Mutating an antibody Fv against a 7-cyano-7-deazaguanine reductase

The target is NADPH-dependent 7-cyano-7-deazaguanine reductase from Planctomycetota: MEKSKLSDSNHFRELLEVFENPSPTRNFTIQHHCPEFTSVCPKTGQPDYGTIIFTYVPDELCVELKSLKMYLQRFRNEGIFYEAVTNRIMDDFLAVVKPRQATVESRWTPRGGLNSNIIVQYPDVPLG

The starting Fv, numbered sequentially along each chain, is: VH: QVQLVQSGAEVKKPGASVKVSCKASGYTFIMYFLHWVRQAPGQGLEWMGRIQPNSGRTKYAPRLQDRVTMTRDTSTSTVYMELSSLRSEDTAVYYCARLDTVKPNYWGQGTTVTVSS VL: DVVMTQSPLSLPVTLGQPASISCKSSQSLLRYDRFNMLNWFQQRPGQSPRRLIYEGSNRASGVPDRFSGSGSGTDFTLKISRVEAEDVGVYYCMQNLQLPYTFGQGTRLEIK

This is the structural model for those sequences.
């Protein structure tokens, strides 16, 4: 019997691949729109649909796009709220890609006349 | 299966140079840094440097920067570490390794280099 | 350079009992104020090192759950809940926050 791992979210980040930034002496912005994201609503068990948008200034590394697709697909059966998944994706991105700055935004299809956008950024928004 | 296979043991005299090879297989060679770490007999581990095989870019430990050179041959998926002006304190086992932050780590079997008169 | 200090340097333990190893860094190892860039390695006699823990507390794939890491910033601990005979070897902490990567002096674990 295989033992279950605590903190399963850290396991997903192992799917992300990177390649060397070709122009490390210039600050430039990369944006990836990932429109076919899905996860599972923890309350209803139904799919949630959205777009994940990565915006970052690379340091040494850039994210490899095939692996990013595979990483995002791993969430398709994950029961997780919008707020939690967006923050988890940011943490995984930071841990692997190590950018100078980044934003992860999720935009979700409407439900009950509401739509939601969740924005997580590094550096954090200052409180005060 | 990821494997890092190193060249065999070397015996050298002080003042000579040594070049150790590390052949990688089982993964996309150019996508990952390869690091070199050494261990003197009965001692701990010392990081020596790393190379990015795609670009050939290197970073070396400051203590060794004047004596160490790392290169690669992408056609054979092989990284080389050369240490010049050898001294008796360079006697050690030399490891190549993938030391990724999140992804699994992999180590070569080690190469013993003995520096003696 | 970031200095890594382990204690104890020698750790005799009775089979089946817990073991604990301390590692302290000369500066905070937090990246992004979130990730402790601290690793634990095990080196069994005659073998290459093997990573047990990354980011301070995450077990590497294939590592038994009797190994756990804790701590943050500058103070870190590796624990083995019940020492087994196969755990004999030297344990190293390593920081990968900045180059050069640096290791602790090692802790030799032995069954007494």
């Amino acid at each position: 019997m295989e033992k279950s791992k605590l903190s399963d979210s850290n396991h997903f980040r192992e799917l992300l691949e990177v390649f060397e930034n070709p122009s490390p002496t210039r600050n430039f912005t990369i944006q990836h729109h990932c429109p076919e994201f899905t996860s599972v609503c923890p309350k209803t068990g139904q799919p949630d649909y959205g777009t994940i948008i990565f915006t970052y200034v690379p340091d040494e590394l850039c994210v490899e796009l095939k692996s990013l697709k595979m990483y995002l697909q791993r969430f398709r059966n994950e029961g997780i709220f919008y707020e939690a998944v967006t923050n988890r994706i940011m943490d995984d991105f930071l841990a692997v890609v190590k950018p100078r700055q980044a934003t992860v935004e999720s935009r979700w299809t409407p439900r009950g006349g509401l739509n939601s956008n969740i924005i997580v950024q590094y550096p954090d928004v200052p409180l005060g | 299966q990821v494997q890092l296979v190193q060249s065999g043991a070397e015996v050298k005299k002080p003042g000579a140079s040594v070049k150790v090879s590390c052949k990688a297989s089982g993964y996309t060679f150019i996508m990952y840094f390869l690091h070199w770490v050494r261990q003197a007999p009965g001692q701990g581990l010392e990081w020596m440097g790393r190379i990015q095989p795609n670009s050939g870019r290197t970073k070396y430990a400051p203590r060794l920067q004047d004596r160490v050179t790392m290169t690669r041959d992408t056609s054979t998926s092989t990284v080389y570490m050369e240490l010049s002006s050898l001294r008796s304190e360079d006697t050690a086992v030399y490891y190549c390794a993938r030391l990724d932050t999140v992804k699994p780590n992999y180590w070569g079997q080690g190469t013993t280099v003995t520096v003696s008169s | 350079d970031v200095v890594m200090t382990q204690s104890p340097l020698s750790l005799p333990v009775t089979l089946g009992q817990p073991a604990s190893i301390s590692c302290k860094s000369s500066q905070s190892l937090l990246r992004y104020d979130r990730f402790n860039m601290l690793n634990w390695f095990q080196q069994r006699p005659g073998q290459s090192p093997r990573r047990l823990i990354y980011e301070g507390s995450n077990r590497a794939s294939g590592v038994p759950d009797r190994f756990s890491g804790s701590g943050s910033g500058t103070d870190f601990t590796l624990k083995i809940s019940r020492v087994e005979a196969e755990d004999v070897g030297v344990y190293y902490c390593m920081q990968n926050l900045q180059l050069p990567y640096t290791f602790g002096q090692g802790t030799r674990l032995e069954i007494k």

All structures and binding changes here are computed predictions, not measurements.

Trial 1. What do heavy Q52F/V102I and light R31E do to the starting design?

Result: They are predicted to boost binding and become the running best. Light Arg31 lay against the like-charged target Lys98, where glutamate now forms a salt bridge. Heavy Phe52 still rests on target Glu20, and heavy Ile102 keeps target Arg13, Ala95 and Val96 while leaving Glu14. The charge reversal is a plausible contributor, though it is not tested alone.

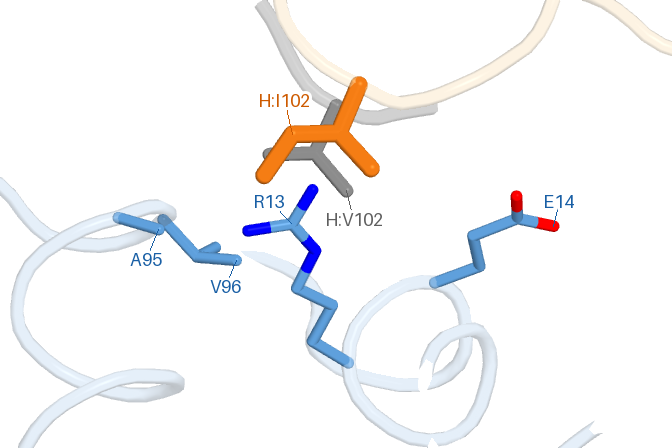
Heavy V102I, with the old side chain gray, the new one orange, and target Arg13, Glu14, Ala95 and Val96 blue. The close-ups each come from a single predicted structure, whose polar contacts are dashed; a bond that most other predictions lack is treated as absent in the text.

Trial 2. How do heavy R50P/F52G and light Y32W fare?

Result: The calculation strongly disfavors them, and the complex cannot be modelled reliably. Proline cannot replace heavy Arg50's salt bridge to target Glu60, and glycine removes the ring lying against target Glu20. Tryptophan may also disturb light Tyr32's fit against target Leu94, Lys98 and Tyr122.

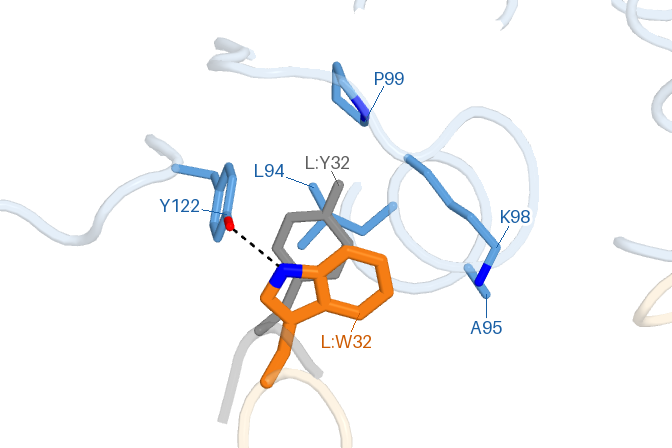
Light Y32W with target Leu94, Lys98, Pro99 and Tyr122.

Trial 3. What about heavy M31K/Y32W in CDR-H1?

Result: The pair is expected to enhance affinity and is carried forward. Heavy Met31 only grazed the target, whereas lysine forms a salt bridge with target Glu17. That glutamate loses its hydrogen bond from heavy Tyr32 and its bridge to heavy Lys103, so it effectively changes partners. Heavy Trp32 makes no lasting target contact.

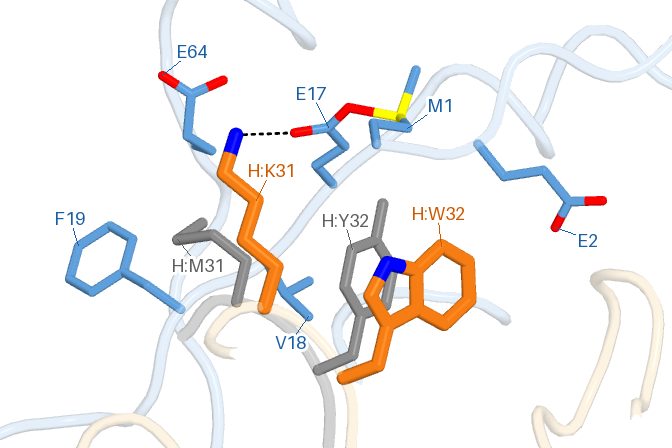
Heavy M31K/Y32W with target Glu17, Val18, Phe19 and Glu64.

Trial 4. What happens with heavy K31M and light N96D?

Result: This variant greatly underperforms the running best in silico. Methionine gives up the salt bridge to target Glu17. Light position 96, in CDR-L3, has no steady hold on the target as either residue, so the contacts cannot explain any part it plays.

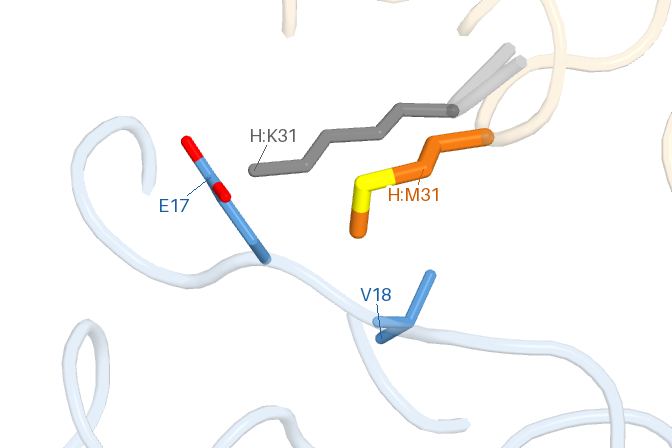
Heavy K31M with target Glu17 and Val18.

Trial 5. How does the design respond to heavy F33L/R50G and light F35E?

Result: Binding is predicted to diminish sharply, with no dependable placement of the Fv. Heavy Phe33 only brushed target Leu61, but heavy Arg50 paired with target Glu60. Light Phe35 covered target Asp91, Leu94 and Ala95, a partly acidic, partly nonpolar patch that probably suits glutamate poorly.

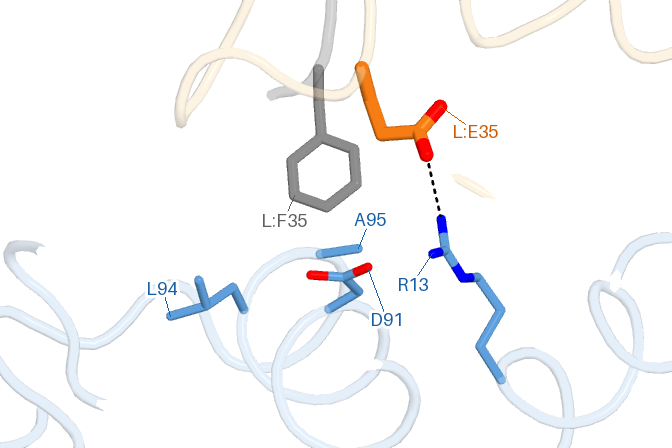
Light F35E with target Arg13, Asp91, Leu94 and Ala95.

Trial 6. What comes of heavy P104N with light R34Y/Y54D?

Result: They are predicted to destabilize the complex severely, leaving its arrangement uncertain. Tyrosine lacks the charge that paired light Arg34 with target Asp91. Heavy Pro104 and light framework Tyr54 had little or no target contact, though they might support the neighboring loops.

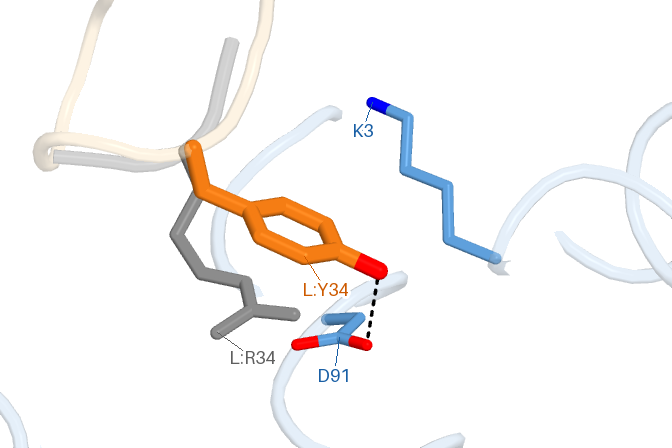
Light R34Y with target Lys3 and Asp91.

Trial 7. And heavy T28I with light F35D?

Result: A large reduction in affinity is expected. Light Asp35 gains a salt bridge to target Arg13 but abandons the ring's contact with target Asp91, Leu94 and Ala95. Heavy Ile102 also loses target Ala95, while heavy position 28 stays outside the interface. The new charge pair seems a poor substitute for nonpolar packing.

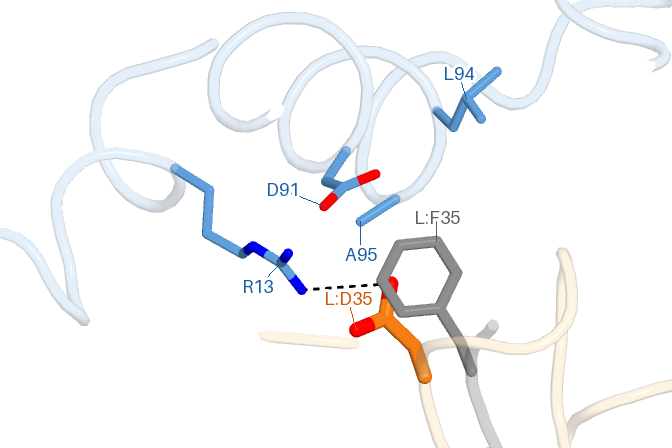
Light F35D with target Arg13, Asp91, Leu94 and Ala95.

Trial 8. What is the effect of heavy F33Y/K103E and light Y32L?

Result: The set is heavily disfavored by the calculation, and the Fv shifts. Heavy Lys103 had hydrogen-bonded to the backbone of target Glu14 and Leu16, while glutamate puts a like charge beside Glu14. Light Leu32 retains target Leu94 and Tyr122 but loses Lys98 and Pro99. Heavy position 33 remains peripheral, and heavy Arg50 loses its salt bridge.

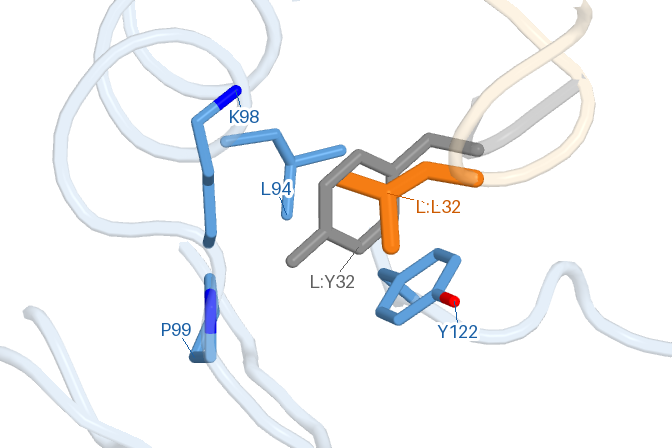
Light Y32L with target Leu94, Lys98, Pro99 and Tyr122.

Trial 9. How does light Y32I/N58Y compare?

Result: It underperforms by a wide margin in silico and yields no trustworthy bound structure. Isoleucine lacks the ring and hydroxyl of light Tyr32, which hydrogen-bonded to the backbone of target Lys98 and Pro99. That loss is a likely cause, although a bulkier residue at light position 58, which only skimmed target Arg13, could contribute.

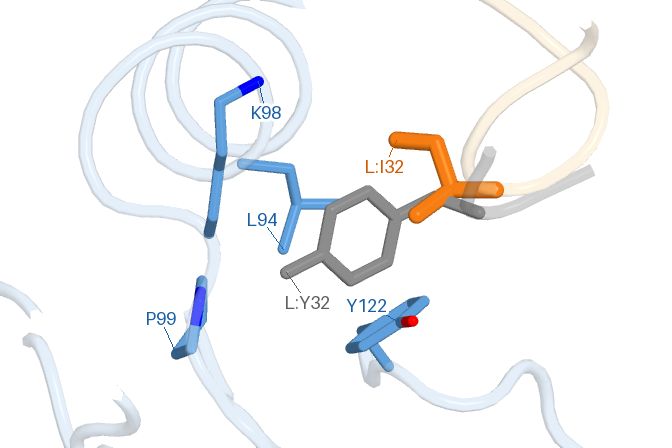
Light Y32I with target Leu94, Lys98, Pro99 and Tyr122.

Trial 10. What does light L30I/E31G/M37Q do in CDR-L1?

Result: It is predicted to diminish binding greatly, and the model settles on no clear complex. Glycine removes light Glu31's salt bridge to target Lys98 and may loosen the loop. Light Leu30 and Met37 scarcely engaged the target, so any effect of theirs may be indirect.

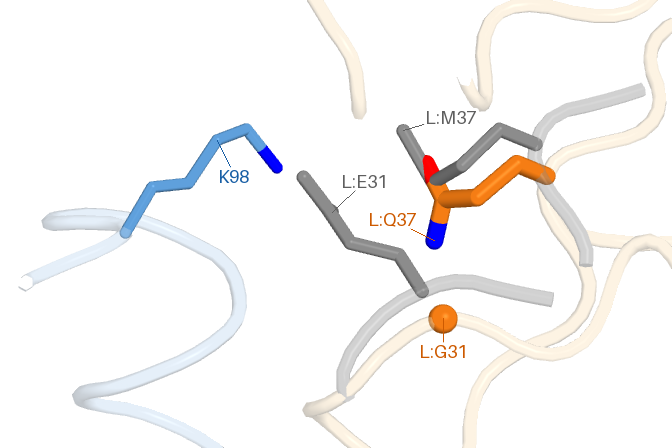
Light E31G/M37Q with target Lys98.

Trial 11. What follows from heavy F33Q/N54S?

Result: The pair is predicted to stabilize the complex and joins the running best. Heavy Ser54 hydrogen-bonds to target Glu20, which asparagine did not, and the backbone of heavy Ser55 now does too. Heavy Phe52 extends its contact to target Glu60 and Leu61, while heavy position 33 still just grazes Leu61. The smaller side chains may let CDR-H2 settle closer.

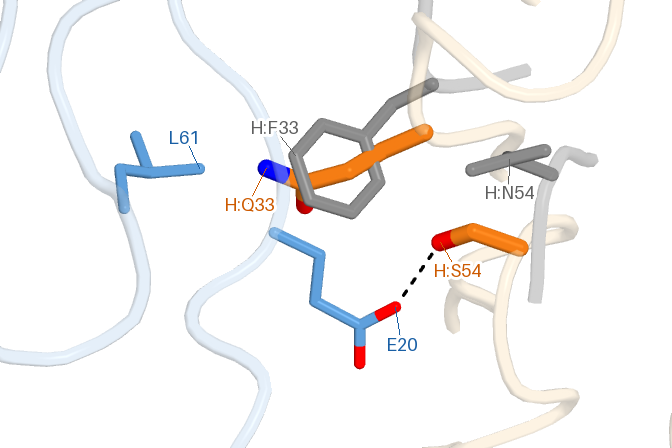
Heavy F33Q/N54S with target Glu20 and Leu61.

Trial 12. How does light Y32W/R34Y turn out?

Result: It is expected to reduce affinity substantially. Light Trp32 keeps the packing against target Leu94, Lys98 and Tyr122, but trades the backbone hydrogen bonds for a bond to Tyr122. Light Tyr34 hardly reaches target Asp91, so that salt bridge disappears. Either loss could matter.

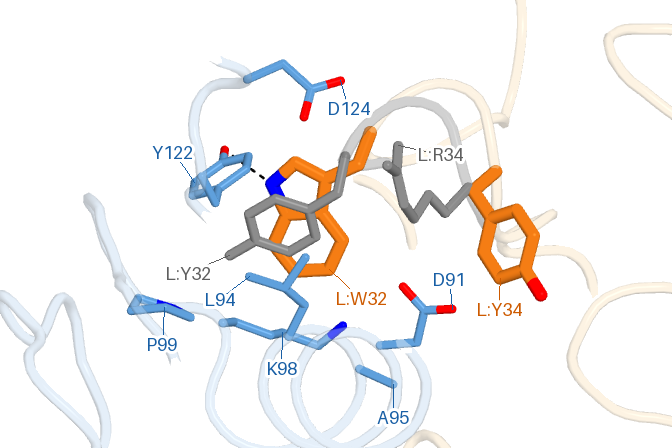
Light Y32W/R34Y with target Asp91, Leu94, Lys98, Pro99 and Tyr122.

Trial 13. What about heavy Q33M/I102V with light G56A?

Result: The calculation disfavors this variant. Heavy Val102 keeps target Arg13 but loses Ala95 and Val96, and neither of the other new residues holds a target contact. Isoleucine's extra carbon probably helps fill this nonpolar spot in the present design, although valine did reach it in the starting one.

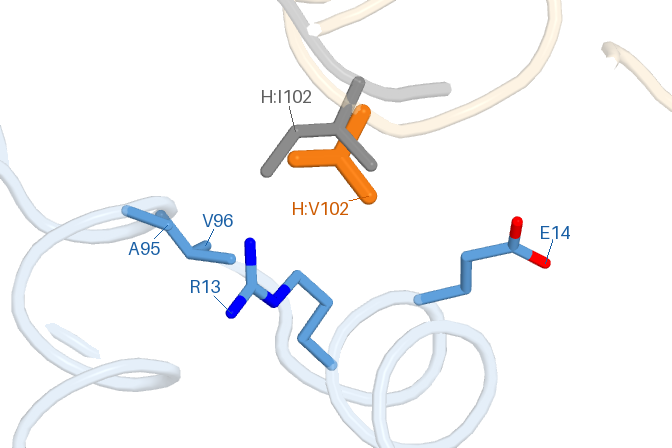
Heavy I102V with target Arg13, Glu14, Ala95 and Val96.

Trial 14. What do heavy S54D and light Y32R bring?

Result: Predicted binding diminishes steeply. Heavy Asp54 loses the hydrogen bond to target Glu20 and may repel it, and heavy Ser55's backbone bond goes too. Light Arg32 preserves much of tyrosine's packing and bonds to target Pro99 and Tyr122, but drops the backbone bond to target Lys98 and brings positive charge near it.

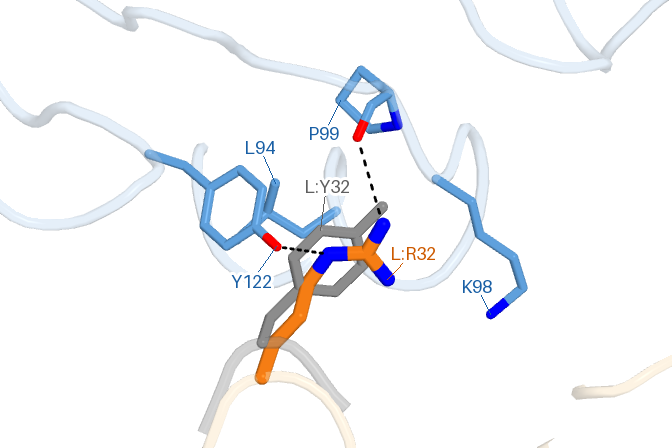
Light Y32R with target Leu94, Lys98, Pro99 and Tyr122.

Trial 15. How does heavy I30T/K31M fare?

Result: Expected affinity is essentially unchanged, and the running best stays. Heavy Met31 exchanges the salt bridge to target Glu17 for contact with target Phe19, while heavy Thr30 stays off the target. The bridge thus looks replaceable, which points to light N96D as the likelier cause of the drop in trial 4.

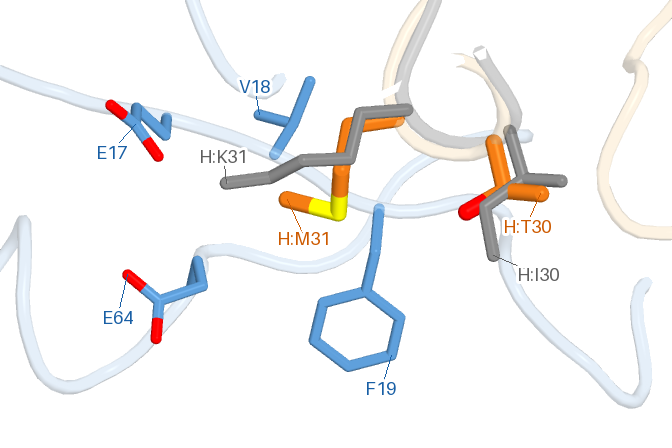
Heavy I30T/K31M with target Glu17, Val18, Phe19 and Glu64.

Trial 16. What happens with heavy F52M/S55G?

Result: The pair underperforms in silico. Heavy Met52 still meets target Glu20 and Glu60 but misses Leu61. Heavy Gly55 keeps its backbone hydrogen bond to target Glu20 and loses the one from serine's hydroxyl. Both mutations thin the CDR-H2 contacts, which may explain the decline.

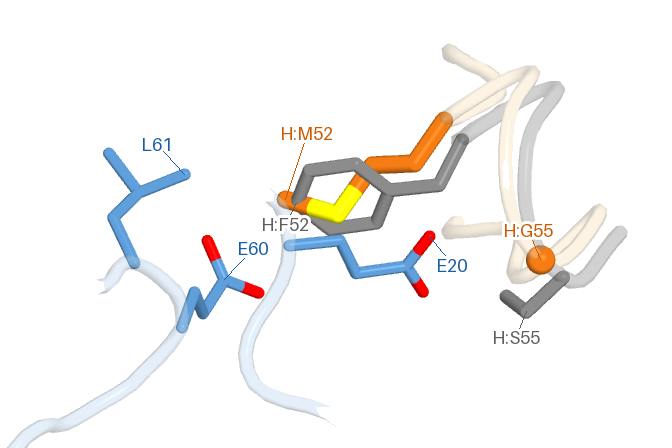
Heavy F52M/S55G with target Glu20, Glu60 and Leu61.

The overall best is the trial 11 design, which far outperforms the start in silico and has a confidently modelled interface. It carries heavy M31K/Y32W/F33Q/Q52F/N54S/V102I and light R31E: VH: QVQLVQSGAEVKKPGASVKVSCKASGYTFIKWQLHWVRQAPGQGLEWMGRIFPSSGRTKYAPRLQDRVTMTRDTSTSTVYMELSSLRSEDTAVYYCARLDTIKPNYWGQGTTVTVSS VL: DVVMTQSPLSLPVTLGQPASISCKSSQSLLEYDRFNMLNWFQQRPGQSPRRLIYEGSNRASGVPDRFSGSGSGTDFTLKISRVEAEDVGVYYCMQNLQLPYTFGQGTRLEIK

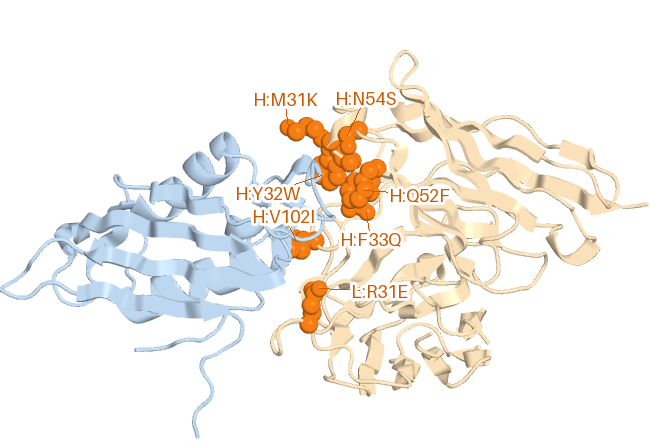
The final complex, with the target pale blue, the binder pale orange and side chains that differ from the start as orange spheres.

What does this target want from a binder? Because the mutations came in groups, preferences at single positions are inferences. In CDR-L1, the predictions favor light Glu31 opposite target Lys98, Arg34 opposite target Asp91, and Phe35 over target Leu94 and Ala95. They also favor light Tyr32, which combines packing with hydrogen bonds to the target backbone. Every variant with tryptophan, leucine, isoleucine or arginine there is strongly disfavored.

On the heavy chain, the predictions favor an aromatic ring at 52, small hydroxyl side chains at 54 and 55 for target Glu20, and isoleucine at 102 against target Ala95 and Val96. Positive charges meet the target's glutamates, with heavy Arg50 and Lys59 at Glu60, heavy Arg57 at Glu20 and heavy Lys103 beside Glu14, while heavy position 31 appears to accept lysine or methionine. The calculations argue against removing heavy Arg50 and against acidic residues at heavy 54, heavy 103, light 35 and probably light 96.